Q: The target is the small, acid-soluble spore protein Tlp from Bacillaceae: MEWQAKPDDRSDNAEKIRNTIENTKENMRKADFSMKFSNEQDKQNAIEKNQRRKESIEGLQKELQEEQAFSNRND

The starting antibody Fv, numbered sequentially along each chain, is: VH: QVQLVQSGAEVKKPGSSVKVSCKAFGGLSNLPALSWVRQAPGQGLEWMGRINLVFDTINYAQKFQGRVTLIADKSTNTAYMELSSLRSEDTAVYYCAGLLMTEDDNGLIIWGQGTMVTVSS VL: DIQMTQSPSSLSASVGDRVTITCRASQGVDTLLAWYQQKPEKAPKSLIYAASRLESGVPSRFSGSGSGTDFTLTISSLQPEDFATYYCQQYKSSLSTFGGGTKVEIK

In silico complex, binder last:
């Protein structure tokens, strides 16, 4: 029979958010590494992209906190 | 780990082109950069160029600008170096060399086995 | 471009000798310098990265030092398997460069 998570499982949403944060952090780390070996234009482009990634992570961290708080209140 | 395996030896005539492949077992997209280096018989190592695989940009050594084309195909985990307008002084072993991130965010180079390209009349 | 001046171009030494090879960069490269060993008809082998970090499996008789422009590779007690050509490489610049190489011959 079916042993599937409900479509509206909030713990699944929190895990998806954690994974996105982790992937974005890794992309920032790769960019930071690569700019060490790059010309000034590529460095500047990477700095700008990493600033946007940082802002995205901040938003995702707020969403994760909300998802964790929601899950904890269900009792 | 990443392992680089290159295509086999080639014999070419002056004026023609050669395209050497470098397959990255362990994934090309996992390397921040991949360089090509050659070595003529009895000579030192000569850096030809690099693909930055994070920014998808290419830098060529001035000596090869206009004759070398570097290509990365992430879907097949294979990089290529194409050198055109071959001359006898292009006879050399050609290596691909991957730049791997270390845990302390420095880099080290891992090497392919080399591909001999002989240019003769 | 950053030029790498490697010296000496060749040397002869006996088993057990301390061997020192130097590399000078025309511009500062921080610690982004590697050392390679190459034996005839083989691909180069990584010895040292980040100026002073030994690659896994490299004997502790090999060491690297320096930062900025002046770098040294030292073999504290030369062994028969160490006769080879050694190269430095800077990887700080977007245009990487190698030193000219040092051939180490055992007498």
């Amino acid at each position: 029979m079916e042993w599937q998570a409900k479509p509206d499982d909030r713990s699944d949403n929190a895990e998806k958010i954690r994974n996105t944060i982790e992937n974005t952090k890794e992309n920032m780390r790769k960019a930071d590494f690569s700019m060490k070996f790059s010309n000034e234009q590529d460095k500047q482009n990477a700095i700008e992209k990493n600033q946007r990634r940082k802002e995205s992570i901040e938003g995702l961290q707020k969403e994760l906190q909300e998802e964790q708080a929601f899950s904890n209140r269900n009792d | 780990q990443v392992q680089l395996v290159q295509s086999g030896a080639e014999v070419k005539k002056p004026g023609s082109s050669v395209k050497v492949s470098c397959k990255a077992f362990g994934g090309l997209s996992n390397l921040p950069a991949l360089s090509w280096v050659r070595q003529a018989p009895g000579q030192g190592l000569e850096w030809m160029g690099r693909i930055n695989l994070v920014f998808d940009t290419i830098n060529y050594a001035q000596k090869f600008q206009g004759r070398v084309t570097l290509i990365a195909d992430k879907s097949t985990n294979t990089a290529y170096m194409e050198l055109s307008s071959l001359r006898s002084e292009d006879t050399a072993v050609y290596y691909c060399a991957g730049l791997l991130m270390t845990e302390d965010d420095n880099g080290l180079i891992i090497w392919g086995q080399g591909t001999m390209v002989t240019v003769s009349s | 471009d950053i030029q790498m001046t490697q010296s000496p171009s060749s040397l002869s030494a006996s088993v057990g000798d301390r061997v020192t090879i130097t590399c000078r960069a025309s511009q500062g490269v921080d610690t982004l310098l590697a050392w390679y060993q190459q034996k005839p008809e083989k691909a180069p082998k990584s010895l040292i990265y980040a100026a002073s970090r030994l690659e896994s499996g490299v004997p502790s008789r090999f060491s690297g030092s320096g930062s900025g422009t002046d770098f040294t590779l030292t073999i504290s007690s030369l062994q028969p398997e160490d006769f080879a050509t050694y190269y430095c490489q800077q990887y700080k610049s977007s245009l990487s460069t190698f030193g000219g190489g040092t051939k180490v011959e055992i007498k």

A: All structures and binding effects here are computed estimates, and none has been tested by experiment.

Q: The first candidate is VH L99I. This CDR-H3 leucine rests against the target's F33 and F37. What does isoleucine do?

A: Predicted affinity is about the same, so the starting design remains the parent. Isoleucine keeps only target F33, while target F37 gains VH A33 as a partner and loses VL Y91. The rearranged contacts may roughly balance out.

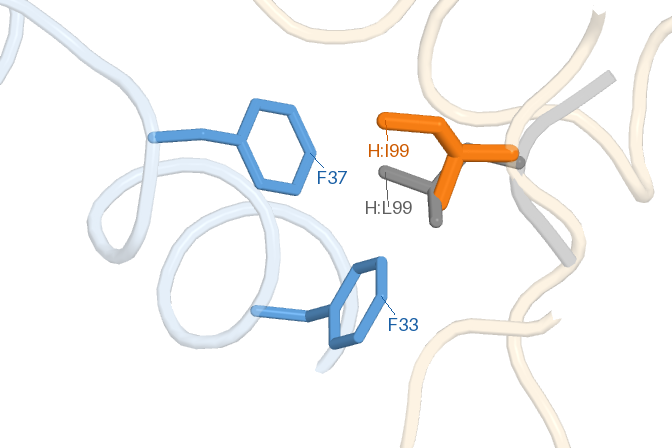
VH L99I is shown with the old side chain in gray, the new one in orange, and target F33 and F37 in blue. Here and below, any dashes link polar atoms that lie close in one sampled model; a bond that most other predictions lack is treated as absent in the text.

Q: What about VH N106F, at a CDR-H3 asparagine that just grazes target F33?

A: It ties with the parent in silico and is not kept. The phenylalanine also only grazes F33, so the added ring seems to find little to bury itself against.

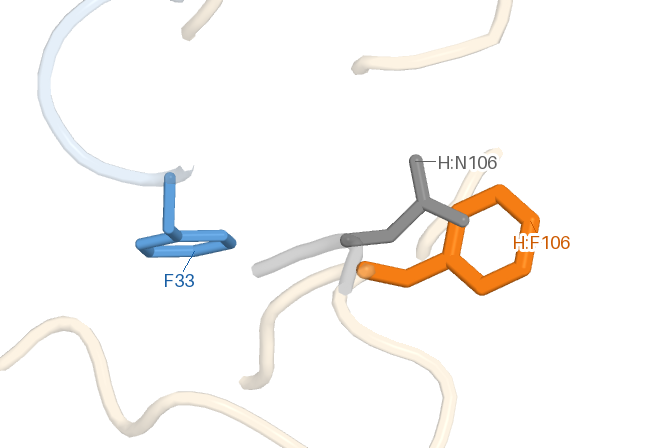
VH N106F is shown beside target F33.

Q: VH D105 in CDR-H3 forms a salt bridge with target R29 and a backbone hydrogen bond to target K36. How does VH D105N fare?

A: The predicted effect is neutral, and aspartate stays. Removing the charge ends the salt bridge but leaves the backbone bond. The ion pair probably adds little net benefit, as is common when water competes for the charges.

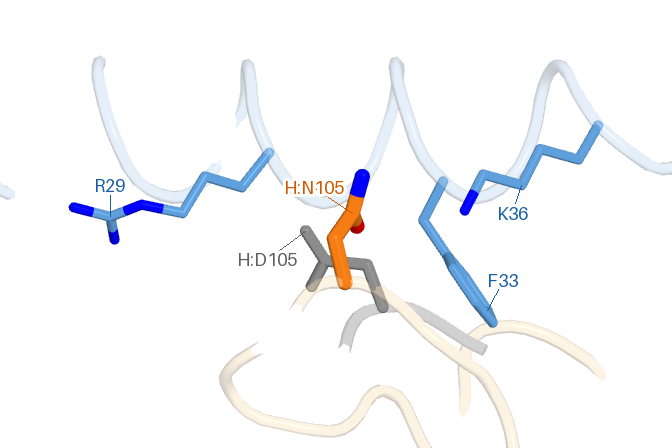
VH D105N appears with target R29, F33 and K36.

Q: The next candidate is VH N106L/VL S94T. The asparagine lightly touches target F33, and the serine, in CDR-L3, brushes target N39. What happens?

A: The pair comes out ahead in the prediction and becomes the parent. VH L106 only skims target F33 and K36, but VL T94 settles against target S38, which also gains a hydrogen bond from VH N52 and contact with VH F55. Threonine's extra methyl may help seat this target loop, though neither edit can be credited alone.

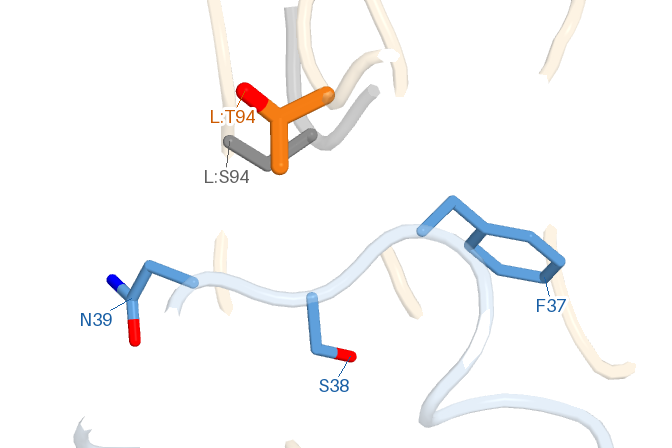
VL S94T is shown near target F37, S38 and N39.

Q: VL K92 in CDR-L3 makes marginal contact with target K36 and F37. What comes of VL K92G?

A: The modelled interaction gets stronger, and the edit is carried forward. Glycine hardly touches target K36, but VL L32 in CDR-L1 now lies against that lysine, while VL T94 loses its packing with target S38. Removing a long, positive side chain plausibly lets the target's own lysine approach.

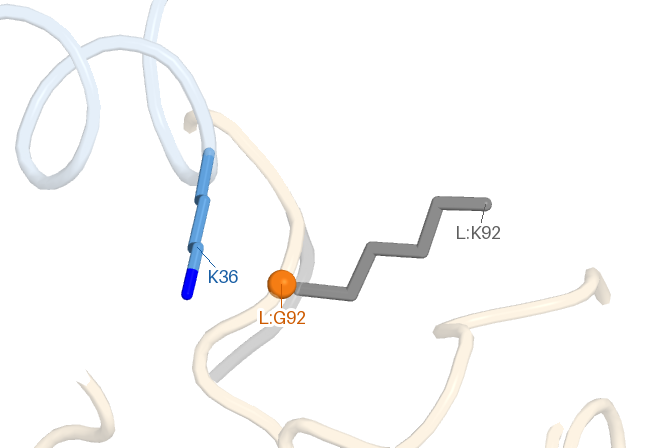
VL K92G is shown next to target K36.

Q: And VH M101I/VL G92Y? The CDR-H3 methionine lies against target R29, K30 and F33, and the glycine is at the fringe of target K36.

A: Predicted affinity falls sharply, so both edits are dropped. Isoleucine keeps the methionine's partners, and tyrosine only brushes target K36 and F37. VH S29 gains a backbone hydrogen bond to target K30, and target A31 passes from VH F55 to VH V54. These contacts don't explain so large a loss. The tyrosine's bulk, isoleucine's branching near the backbone, or both could be responsible.

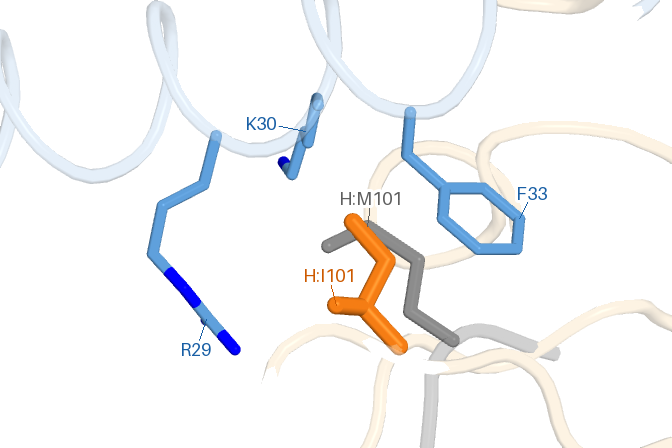
VH M101I appears with target R29, K30 and F33.

Q: In CDR-H3, VH L99 contacts target F33 and F37, while VH L100 has no consistent target contact. How does VH L99A/L100I do?

A: It underperforms the parent in silico and is set aside. Alanine scarcely reaches target F33, and VH I100 finds no steady partner. VH M101 loses target R29, and target A31 again shifts from VH F55 to VH V54. Lost hydrophobic bulk beside the target's phenylalanines is a likely cause, although VH L100I could also alter the loop.

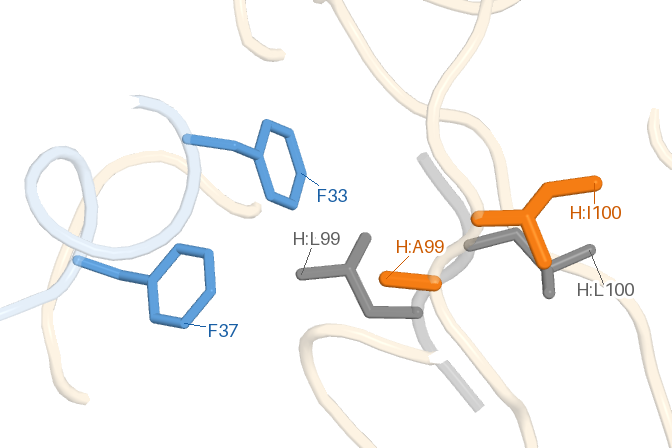
VH L99A/L100I is shown with target F33 and F37.

Q: VH P32 in CDR-H1 sits against target F33. What does VH P32L change?

A: Predicted affinity rises, making this the new parent. Leucine reaches target K30 as well as F33. VL L32 also picks up target F33, which VH L99 and VH M101 give up, and VL T94 meets target S38 and N39. The longer reach, or release from proline's backbone constraint, may let the target helix settle better.

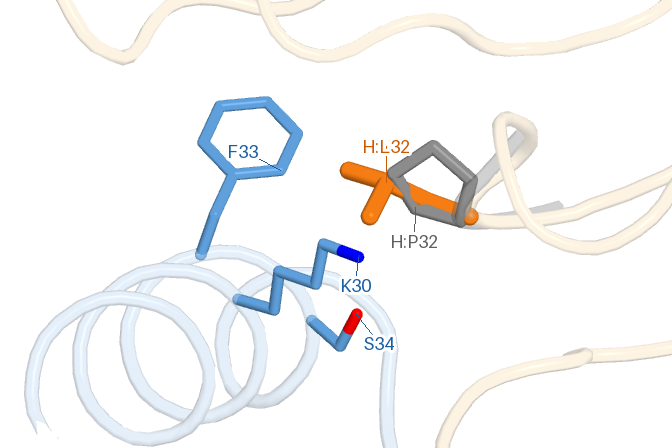
VH P32L is shown beside target K30, F33 and S34.

Q: In this parent, VH L99 leans only on target F37. What does VH L99I do here?

A: The prediction hardly moves, and leucine stays. Isoleucine holds target F37, with VH A33 joining it. The site appears to accept either shape of a hydrophobic side chain this size.

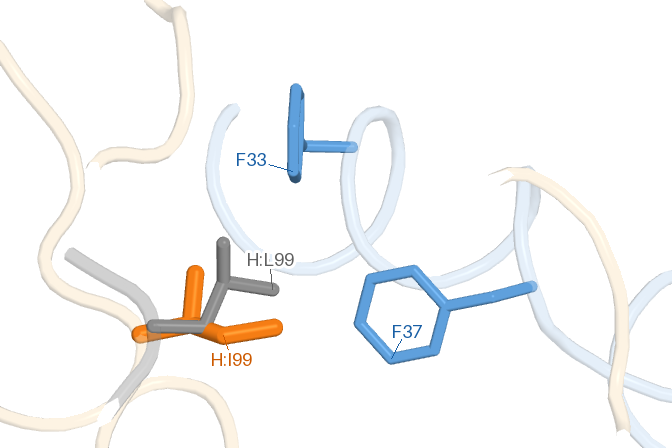
VH L99I appears with target F33 and F37.

Q: What about VH L32N, replacing the leucine that touches target K30 and F33?

A: It comes out level in the prediction, so the parent is unchanged. Asparagine keeps contact with target F33 and hydrogen-bonds to target S34 and the K30 backbone. VH L99 and VH M101 regain target F33, and VH A33 meets target F37. These gains may just offset the lost leucine surface and the cost of stripping water from an amide.

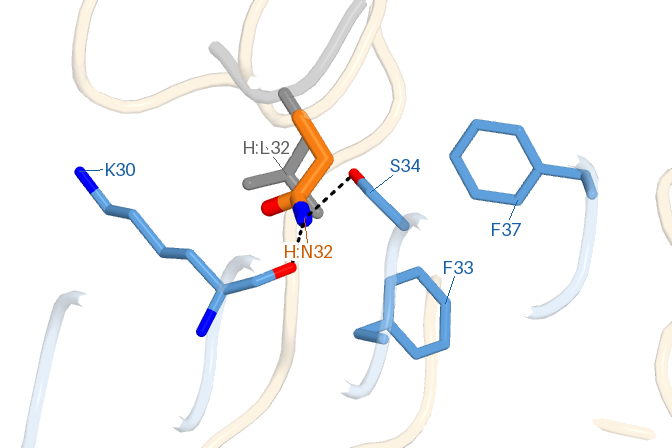
VH L32N is shown among target K30, F33, S34 and F37.

Q: VH F55 in CDR-H2 contacts target A31, S34, M35, S38, D42 and A46. How does VH F55K fare?

A: The predicted effect is strongly negative, and phenylalanine is retained. The lysine cannot be placed reliably in the model, so its contacts are unknown. Although it could in principle pair with target D42, a flexible, charged chain is probably a poor substitute for a ring covering the target's alanines and methionine.

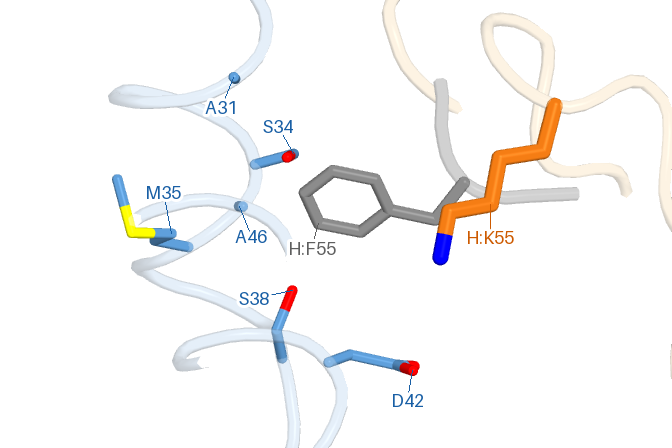
VH F55K is shown with target A31, S34, M35, S38, D42 and A46.

Q: Nearby in CDR-H2, VH T57 only just reaches target D42. What does VH T57H bring?

A: The modelled interaction is about as strong as before, and the edit is not adopted. Histidine hydrogen-bonds to target D42, but VH V54 loses target K30, so the gain and loss may cancel.

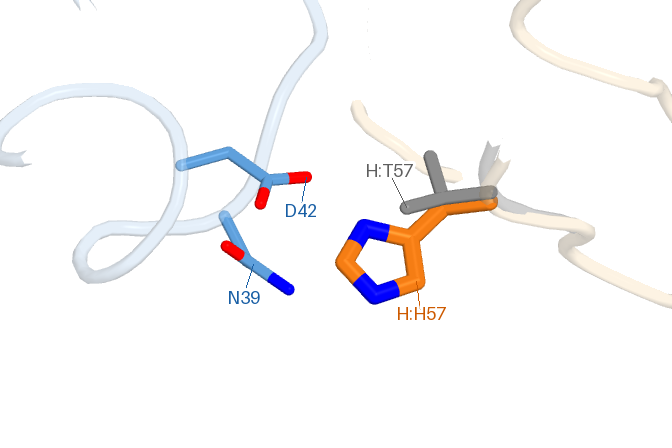
VH T57H appears near target N39 and D42.

Q: VH M101 now rests on target R29 and K30. What happens with VH M101L?

A: This candidate outperforms the parent in silico and replaces it. Leucine keeps both partners and adds target F33. VH A33 meets target F37, and VH T102 gains a backbone hydrogen bond to target R29. Isoleucine touches the same residues in the earlier paired edit, so any advantage may lie in shape: leucine is less flexible than methionine and branches farther from the backbone than isoleucine.

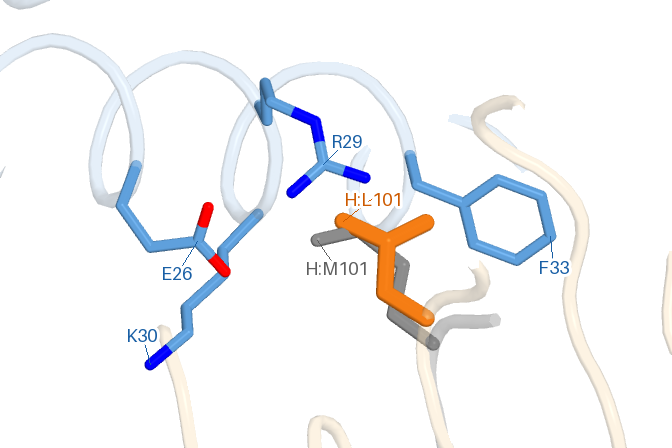
VH M101L is shown with target E26, R29, K30 and F33.

Q: VH L106 has only glancing contact with target F33. How about VH L106Y?

A: Predicted affinity holds steady, and leucine remains. Tyrosine's contact with F33 is also slight. As with phenylalanine earlier, this position seems too peripheral for a ring to help.

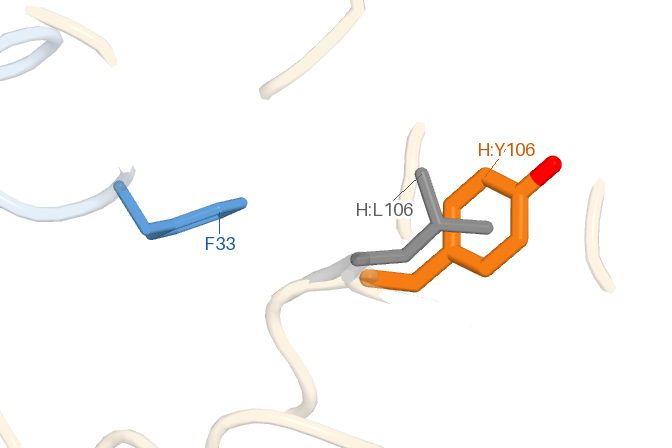
VH L106Y is shown beside target F33.

Q: VH L32 still touches target K30 and F33. What does restoring proline, VH L32P, do in this parent?

A: It comes out behind in the prediction, so leucine is kept. Proline holds target F33 but loses K30. Leucine and asparagine both reach K30 and both leave the backbone freer, and either feature could explain their edge.

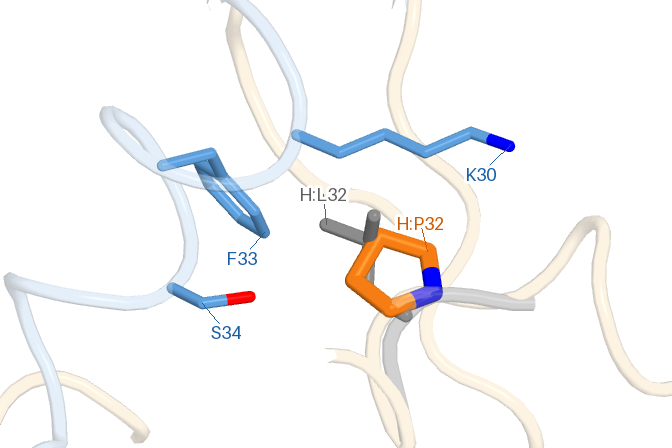
VH L32P appears with target K30, F33 and S34.

Q: Which design is best overall?

A: The one carrying VH P32L/M101L/N106L and VL K92G/S94T. It comes out far ahead of the start in the prediction, with moderate confidence in its modelled interface. Its sequence is: VH: QVQLVQSGAEVKKPGSSVKVSCKAFGGLSNLLALSWVRQAPGQGLEWMGRINLVFDTINYAQKFQGRVTLIADKSTNTAYMELSSLRSEDTAVYYCAGLLLTEDDLGLIIWGQGTMVTVSS VL: DIQMTQSPSSLSASVGDRVTITCRASQGVDTLLAWYQQKPEKAPKSLIYAASRLESGVPSRFSGSGSGTDFTLTISSLQPEDFATYYCQQYGSTLSTFGGGTKVEIK

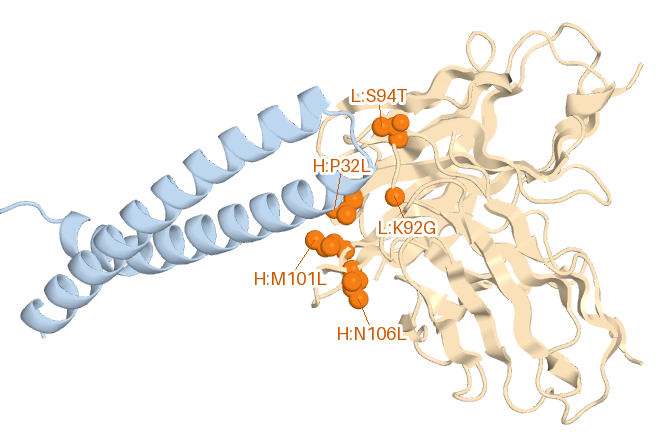
The whole final complex is shown with the target in pale blue, the binder in pale orange, and side chains that differ from the start as orange spheres.

Q: What does this target want from a binder?

A: The predictions favor well-fitted hydrophobic side chains along the target helix from R29 to F37. They favor phenylalanine at VH 55, spanning the patch from target A31 to A46, and leucine at VH 101, against target R29, K30 and F33. VH 99 takes leucine or isoleucine beside target F37, which VH A33 and VH R50 also contact. VH 32 does best reaching target K30 as well as F33, through either leucine's packing or asparagine's hydrogen bonding.

They also favor glycine at VL 92, with VL L32 lying against target F33 and K36. The target's S38 and N39 loop is met by VL T94 and a hydrogen bond from VH N52, though the threonine's benefit is seen only together with VH N106L.

The predictions argue against lysine at VH 55, proline at VH 32, and the pairs VH L99A/L100I and VH M101I/VL G92Y. Rings at VH 106, the salt bridge from VH D105 and an added hydrogen bond to target D42 make little computed difference, which suggests that close fit counts for more here than any one of these contacts.